Minibinder designs against a Bacillota ferredoxin

Target, ferredoxin from Bacillota: MSVDKKKVEKDVTVTIGGQSFVVPAGSKVKDAAASAGIEIPVLKIDPATCKGCTLCVKVCENEAVSGEKKEPHAIDPDKCVRCGECLAKCKTGSIVPA

Starting binder: SDNPNGLEMILKIIQKPPKGLKVSDLLDFDAEEVNNMTADEVADYMIKTHPKSGKIFKKAVKEIKASS

Structure prediction before any mutation:
Amino acid sequence: MSVDKKKVEKDVTVTIGGQSFVVPAGSKVKDAAASAGIEIPVLKIDPATCKGCTLCVKVCENEAVSGEKKEPHAIDPDKCVRCGECLAKCKTGSIVPA
Amino acid sequence: SDNPNGLEMILKIIQKPPKGLKVSDLLDFDAEEVNNMTADEVADYMIKTHPKSGKIFKKAVKEIKASS
Repeated sequence: MSVDKKKVEKDVTVTIGGQSFVVPAGSKVKDAAASAGIEIPVLKIDPATCKGCTLCVKVCENEAVSGEKKEPHAIDPDKCVRCGECLAKCKTGSIVPA
Repeated sequence: SDNPNGLEMILKIIQKPPKGLKVSDLLDFDAEEVNNMTADEVADYMIKTHPKSGKIFKKAVKEIKASS
């Protein structure tokens, strides 16, 4: 028996590293990367330059960033979803790829 | 063949994201659209929708091309 229903209106093909991957139409770059097995790197905080402004804690929806005000902060690599909100907000440039 | 498309360039850049880049801005693009664009076209498109991330992305594209 073929597919049970016509739920997929259209699949599209994307090319990554010279290989083709089929993803549903409307898939985001995030979804295509996951289908290709591409890992987005976790971020880390350089404690030598971090001033403890707490912006990274406030923007992290996955609670991966911890620290006290005016003290260097840290990113938990196991909780980080690699969205980059902290990187975008960091004024000292203390957030780098691990 | 030696000119990565926009999707491939996005994925390459997020492996070592530059200072100030909001990675989620790059991840939310439609995969088919950026797959069908060149890296330069994606950069110009991204500047219109995400000006800060787009400018950072455009600079990164130039640096990668210059190092190849």

All structures here are computed, and each effect on binding is judged from those models rather than measured.

Design 1. V23M and S24K, made on the starting binder, raise predicted affinity. Binder V23 touched only the target's G84, whereas methionine also reaches L43 and L87. Both mutated positions keep their backbone hydrogen bonds to target C83. Fuller coverage of this hydrophobic patch is a likely reason, though the mutations are not tested separately. This design becomes the template.

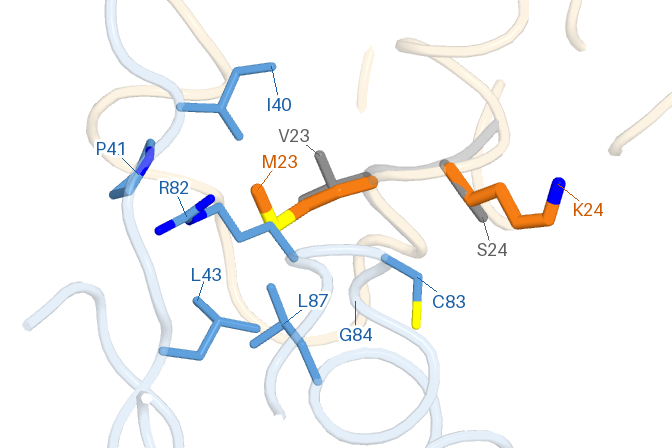
V23M and S24K near target L43, C83, G84 and L87, with old side chains gray, new ones orange and target residues blue. The close-ups each come from a single predicted structure, whose polar contacts are dashed; a bond that most other predictions lack is treated as absent in the text.

Design 2. P17Q, G20Q and K22N give a predicted loss. In this binder loop, Q17 trades proline's contact with target L87 for one with P41, and Q20 finds no steady partner. N22, shorter than lysine and uncharged, loses the salt bridge to target E85. Both the lost charge pair and an altered loop shape could contribute. The template is unchanged.

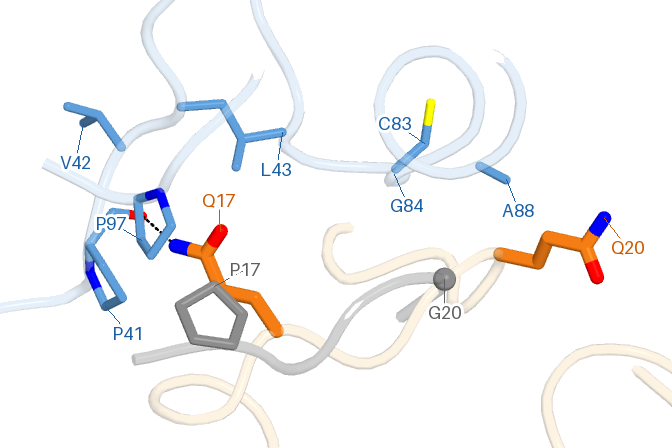
P17Q and G20Q near target P41, A88 and P97.

Design 3. With L7F, F29Q and A31M, predicted affinity holds level. F7, in the binder's first helix, adds target A32 to leucine's contacts, and M31 spreads over target V14, S27, K28, V29 and A32. Binder Q29 keeps the backbone hydrogen bond to target V29. The added packing brings no net benefit, and the mutations are dropped.

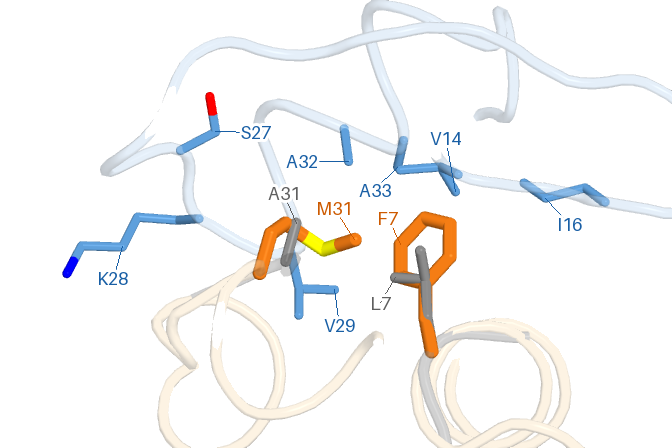
A31M and L7F near target V14, I16, K28, V29 and A32.

Design 4. E8A, P18E, D30G and E32I score about the same as the template. Binder A8 gives up a hydrogen bond to the backbone of target G17, while I32 adds target A25 to the existing V12 contact. Binder positions 18 and 30 only graze the target before and after. These small changes may offset one another, and none is kept.

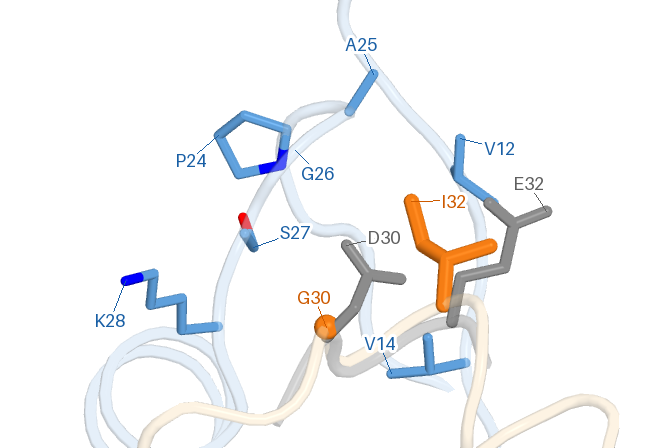
E32I and D30G near target V12, A25, S27 and K28.

Design 5. F29L and K48E leave predicted binding essentially unchanged. Binder position 29 holds target V29 through a backbone hydrogen bond, which leucine makes just as phenylalanine does. Position 48, in the binder's fourth helix, has no steady target contact with either charge. The template stays.

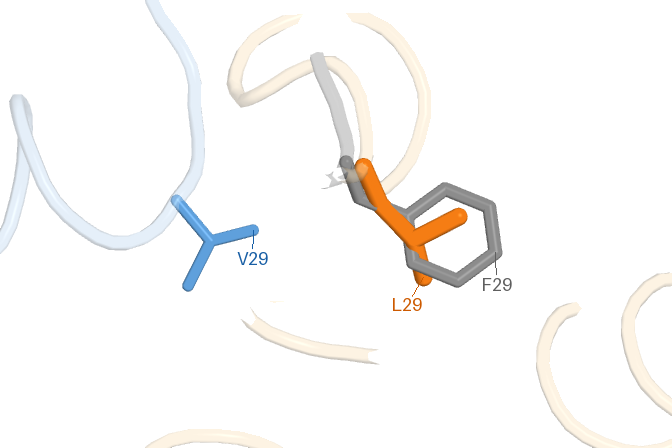
F29L beside target V29.

Design 6. L21M, K22F, F29M and E32M make predicted binding weaker. Binder F22 still lies against target E85 and A88, but an aromatic ring cannot replace lysine's salt bridge. The three methionines repeat the contacts of the residues they replace, which makes the missing charge the leading suspect. The design is set aside.

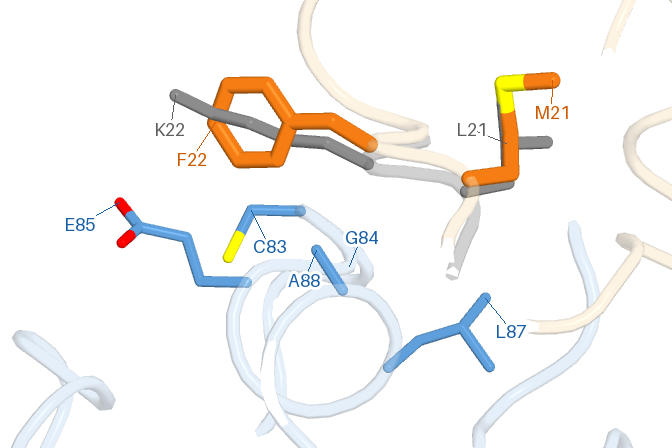
K22F and L21M near target G84, E85, L87 and A88.

Design 7. L11Y, K22H, D30V and A31P score below the template. Y11, in the binder's first helix, reaches target A33 and I38 and adds hydrogen bonds to the target backbone. However, binder H22 makes a hydrogen bond to target E85 in place of the salt bridge, and P31, lacking an amide hydrogen, loses the backbone bond to target S27. Binder V30 rests on target G26. The polar losses may outweigh the new contacts, and nothing carries forward.

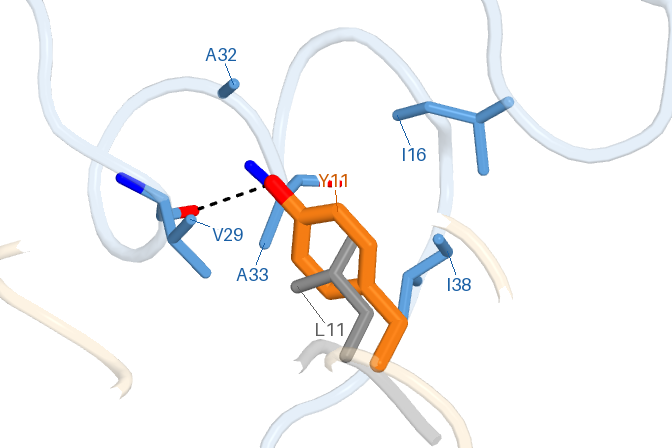
L11Y near target I16, V29, A33 and I38.

Design 8. Predicted affinity falls with P18M, G20M, L27V and D30L. V27, in the binder's second helix, keeps its backbone bonds to target V29 and K30 but no longer reaches I40. Binder M20 meets target E85, L30 meets target G26 and K28, and M18 makes little contact. The whole binder shifts and its P17 leaves target L87, so blame is hard to place. The template is retained.

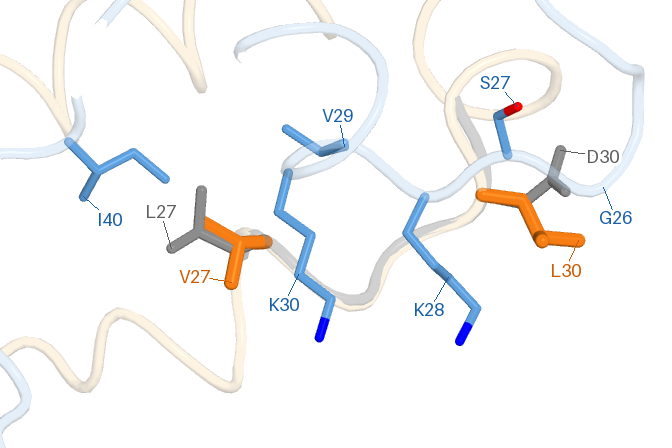
L27V and D30L near target G26, K28, K30 and I40, with the old binder laid onto the new pose.

Design 9. S1A, Q15L and M23R produce no clear predicted change. Binder R23 keeps the L43 contact and C83 backbone bond on the target, and exchanges packing on G84 and L87 for hydrogen bonds to the P41 and R82 backbone. Its long, flexible chain seems able to stand in for methionine. Binder L15 swaps a hydrogen bond to target E39 for packing on I38, and position 1 stays clear of the interface. None is adopted.

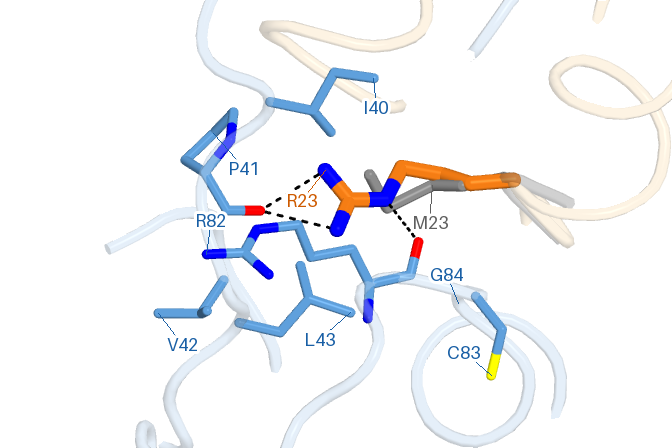
M23R near target P41, L43, R82 and C83.

Design 10. I14L, K16N, V42A and K59A give a predicted gain. Binder L14 sits on target I40 as isoleucine did, N16 only brushes target P97, and binder positions 42 and 59 have no steady target contact. Nearby, binder Q15 moves from its hydrogen bond with target E39 to packing on I38. The contacts offer no clear explanation, though a subtle resettling of the first helix is possible. This is the new template.

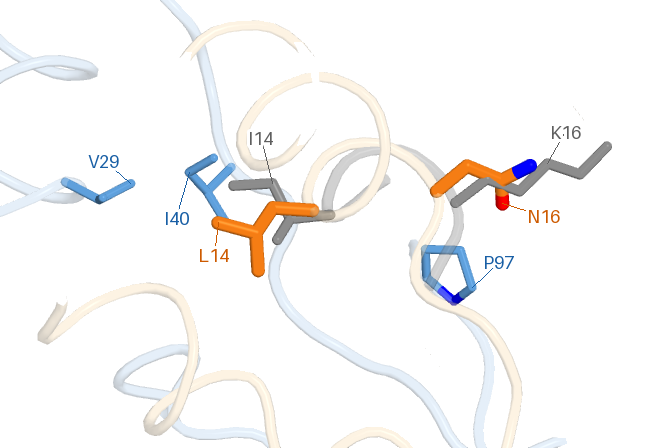
I14L and K16N near target V29, I40 and P97.

Design 11. Predicted affinity rises sharply with D2P, F29L and I47E. Binder L29 keeps the same backbone bond to target V29, and binder positions 2 and 47 make no steady target contact, so the contacts do not explain the result. F29L also appeared in design 5 without a gain. An effect on the binder's own fold is possible, but no single mutation can be credited. All three enter the template.

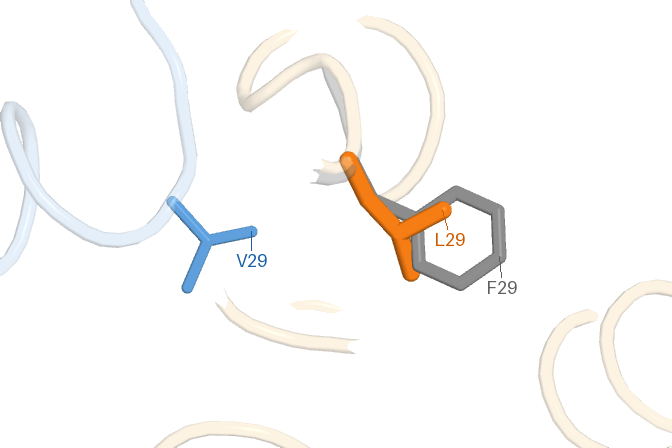
F29L and target V29.

Design 12. K19D, K22V, D30E and A31M yield weaker predicted binding. Binder E30 gains a salt bridge to target K28, and M31 packs widely around target V12, V14 and A32. Meanwhile, binder D19 loosens from target G93, and V22 loses the salt bridge to target E85. Every replacement of K22 so far accompanies a predicted loss, which suggests that this pair matters. The template stands.

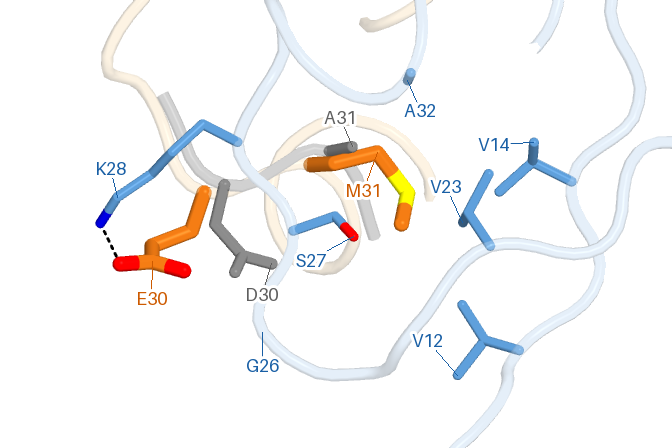
A31M and D30E near target V12, V14, K28 and A32.

Design 13. N16K, M23V, L29F and H50K score far below the template. The first three restore starting residues. Binder V23 touches only target G84, losing L43, L87 and the backbone bond to C83. Binder K16 packs on target P97, F29 keeps its backbone bond, and K50 has no steady partner. The uncovered patch is the most visible cause, consistent with design 1, although the other mutations may contribute. They are all discarded.

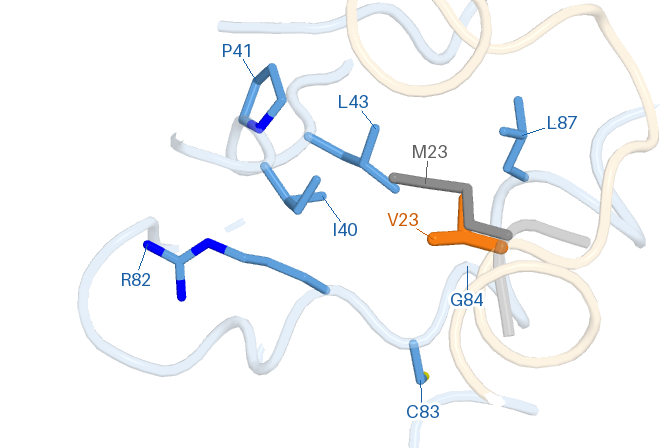
M23V near target L43, C83, G84 and L87.

Design 14. D28A and D30Y cause a large predicted loss. D28, in the binder's second helix, formed a salt bridge with target K30 that alanine cannot make. Binder Y30 packs on target G26 and K28, where aspartate hardly touched. Removing two negative charges beside two target lysines probably hurts, and a new salt bridge from binder K24 to target E85 does not make up for it. The template keeps both aspartates.

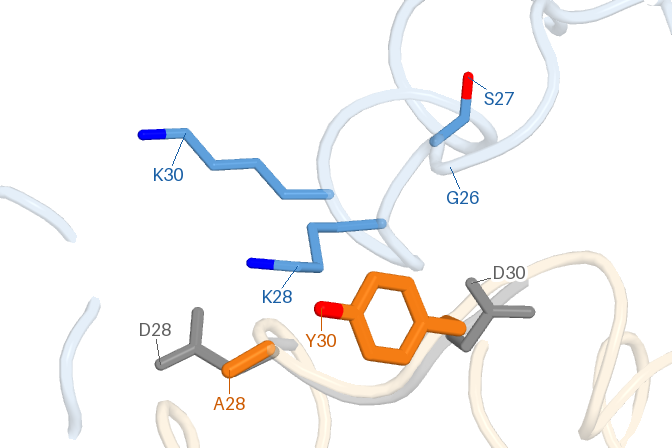
D30Y and D28A near target G26, K28 and K30.

Design 15. With L21F, M23W and K24R, predicted binding is much weaker. Binder W23 touches more target residues than methionine, including I40, P41 and R82, and R24 gains a salt bridge to target E85. Yet both lose their backbone bonds to target C83, and binder G20 loses its bond to target L87. Binder F21 remains peripheral. The bulky indole may hold the two backbones apart. The design is not carried forward.

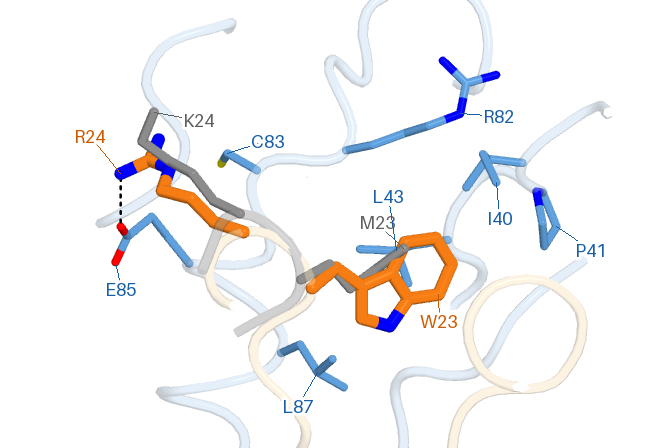
M23W and K24R near target I40, L43, C83 and E85.

Design 16. L7Y, M23D and A31H lower predicted affinity steeply. Binder D23 forms a salt bridge with target R82 but gives up the L43, G84 and L87 packing and the C83 backbone bond. A short, charged side chain seems poorly suited to that patch. Binder H31 gains packing on target V14 and A32, while Y7 leaves V14 and bonds to the target's A33 backbone. Binder N5 and E8 also lose hydrogen bonds, so the damage may be shared. The template remains.

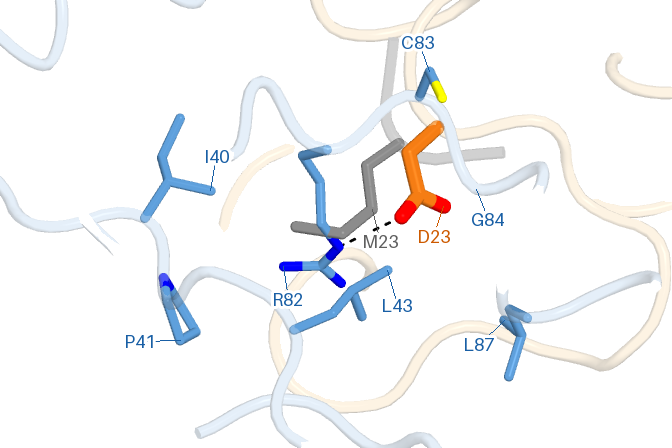
M23D near target L43, R82, C83 and L87.

Design 17. L14I, K24S and D28E score below the template. Each keeps its main target contact: binder I14 with I40, S24 with C83, and E28 with K30, still through a salt bridge. Binder L11 loses target A33, and Q15 returns from target I38 to E39. That reverses the Q15 movement in design 10 and hints that position 14 influences how the helix sits, but the contacts leave the loss largely unexplained. None is kept.

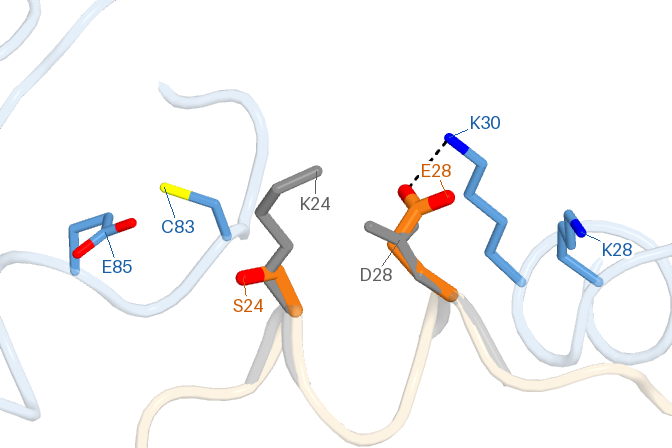
K24S and D28E near target K30, C83 and E85.

Design 18. G20L and E32K are neutral for predicted affinity. Binder L20 keeps glycine's backbone bond to target L87 and adds packing on K91. Binder K32 still lies on target V12 and gains a hydrogen bond to the T13 backbone. Both sites appear to have room for these changes, including a charge reversal, but the template is not replaced.

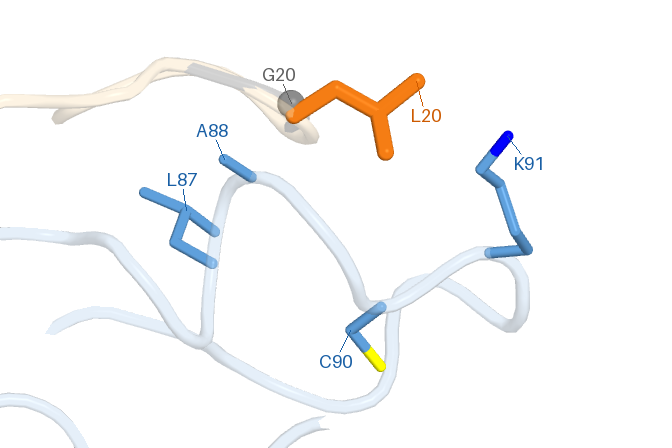
G20L near target L87, A88 and K91.

Design 19. M23F, L27Y, E32D and N35Q bring a large predicted loss. Binder F23 keeps the C83 backbone bond and touches more of the target, and Y27 adds a hydrogen bond to the target's R82 backbone. Binder D32 and Q35 preserve their predecessors' contacts, while N5 loses its bond to target T15 and K24 its packing on target C83. Two rings may crowd the second helix, though the contacts do not establish this. The mutations are rejected.

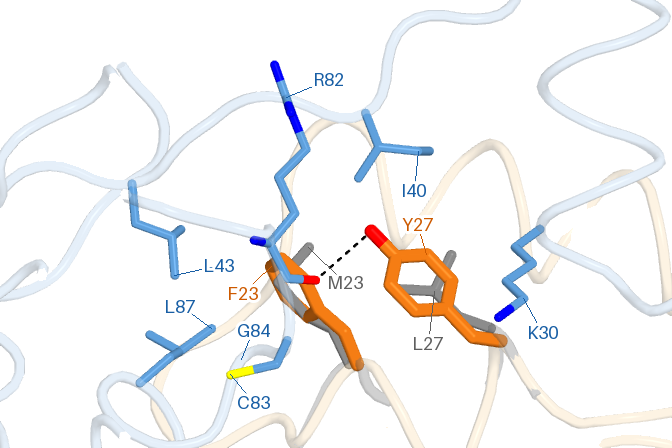
M23F and L27Y near target K30, L43, R82 and C83.

The best design overall is design 11, which scores far above the start and has a confidently predicted interface. It carries D2P, I14L, K16N, V23M, S24K, F29L, V42A, I47E and K59A.

Final binder: SPNPNGLEMILKILQNPPKGLKMKDLLDLDAEEVNNMTADEAADYMEKTHPKSGKIFKAAVKEIKASS

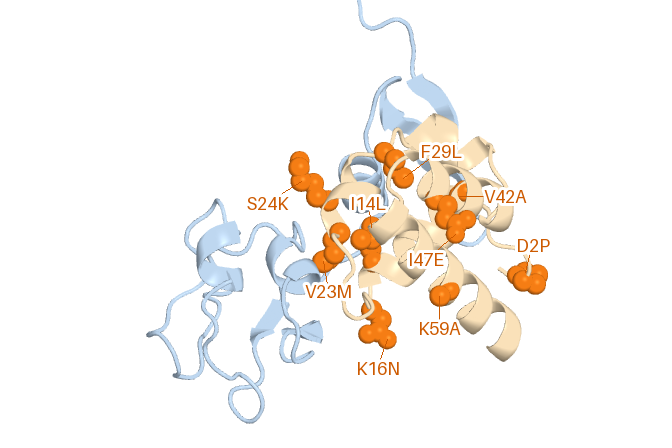
The final complex, with the target pale blue, the binder pale orange and side chains that differ from the start as orange spheres.

On this target, the predictions favor hydrophobic packing framed by backbone hydrogen bonds. Binder L7, I10, L11 and L14 cover target V14, I16, V29, A33 and I40, and binder P17 lies on target L87 and P97. Backbone bonds join binder positions 23 and 24 to target C83, 27 to V29 and K30, 29 to V29, 31 to S27, and 20 to L87. Binder N35 adds bonds to the target's T13 and T15 backbone.

Binder position 23 appears to need a long, flexible side chain that reaches target L43. Methionine is favored and arginine tolerated, while valine, aspartate and aromatic rings occur in much lower-scoring designs. The models also favor keeping binder K22 opposite target E85, D28 opposite target K30, and leucine at 27. Binder position 32 accepts varied chemistry, whereas every larger replacement for binder D30 accompanies a predicted loss.

The changes to avoid are those that trade these backbone bonds or salt bridges for bulk, since extra contacts repeatedly fail to raise predicted affinity. Mutations away from the interface are worth exploring, as they feature in two of the predicted gains. Because mutations always come in groups, each preference at a single position remains an inference.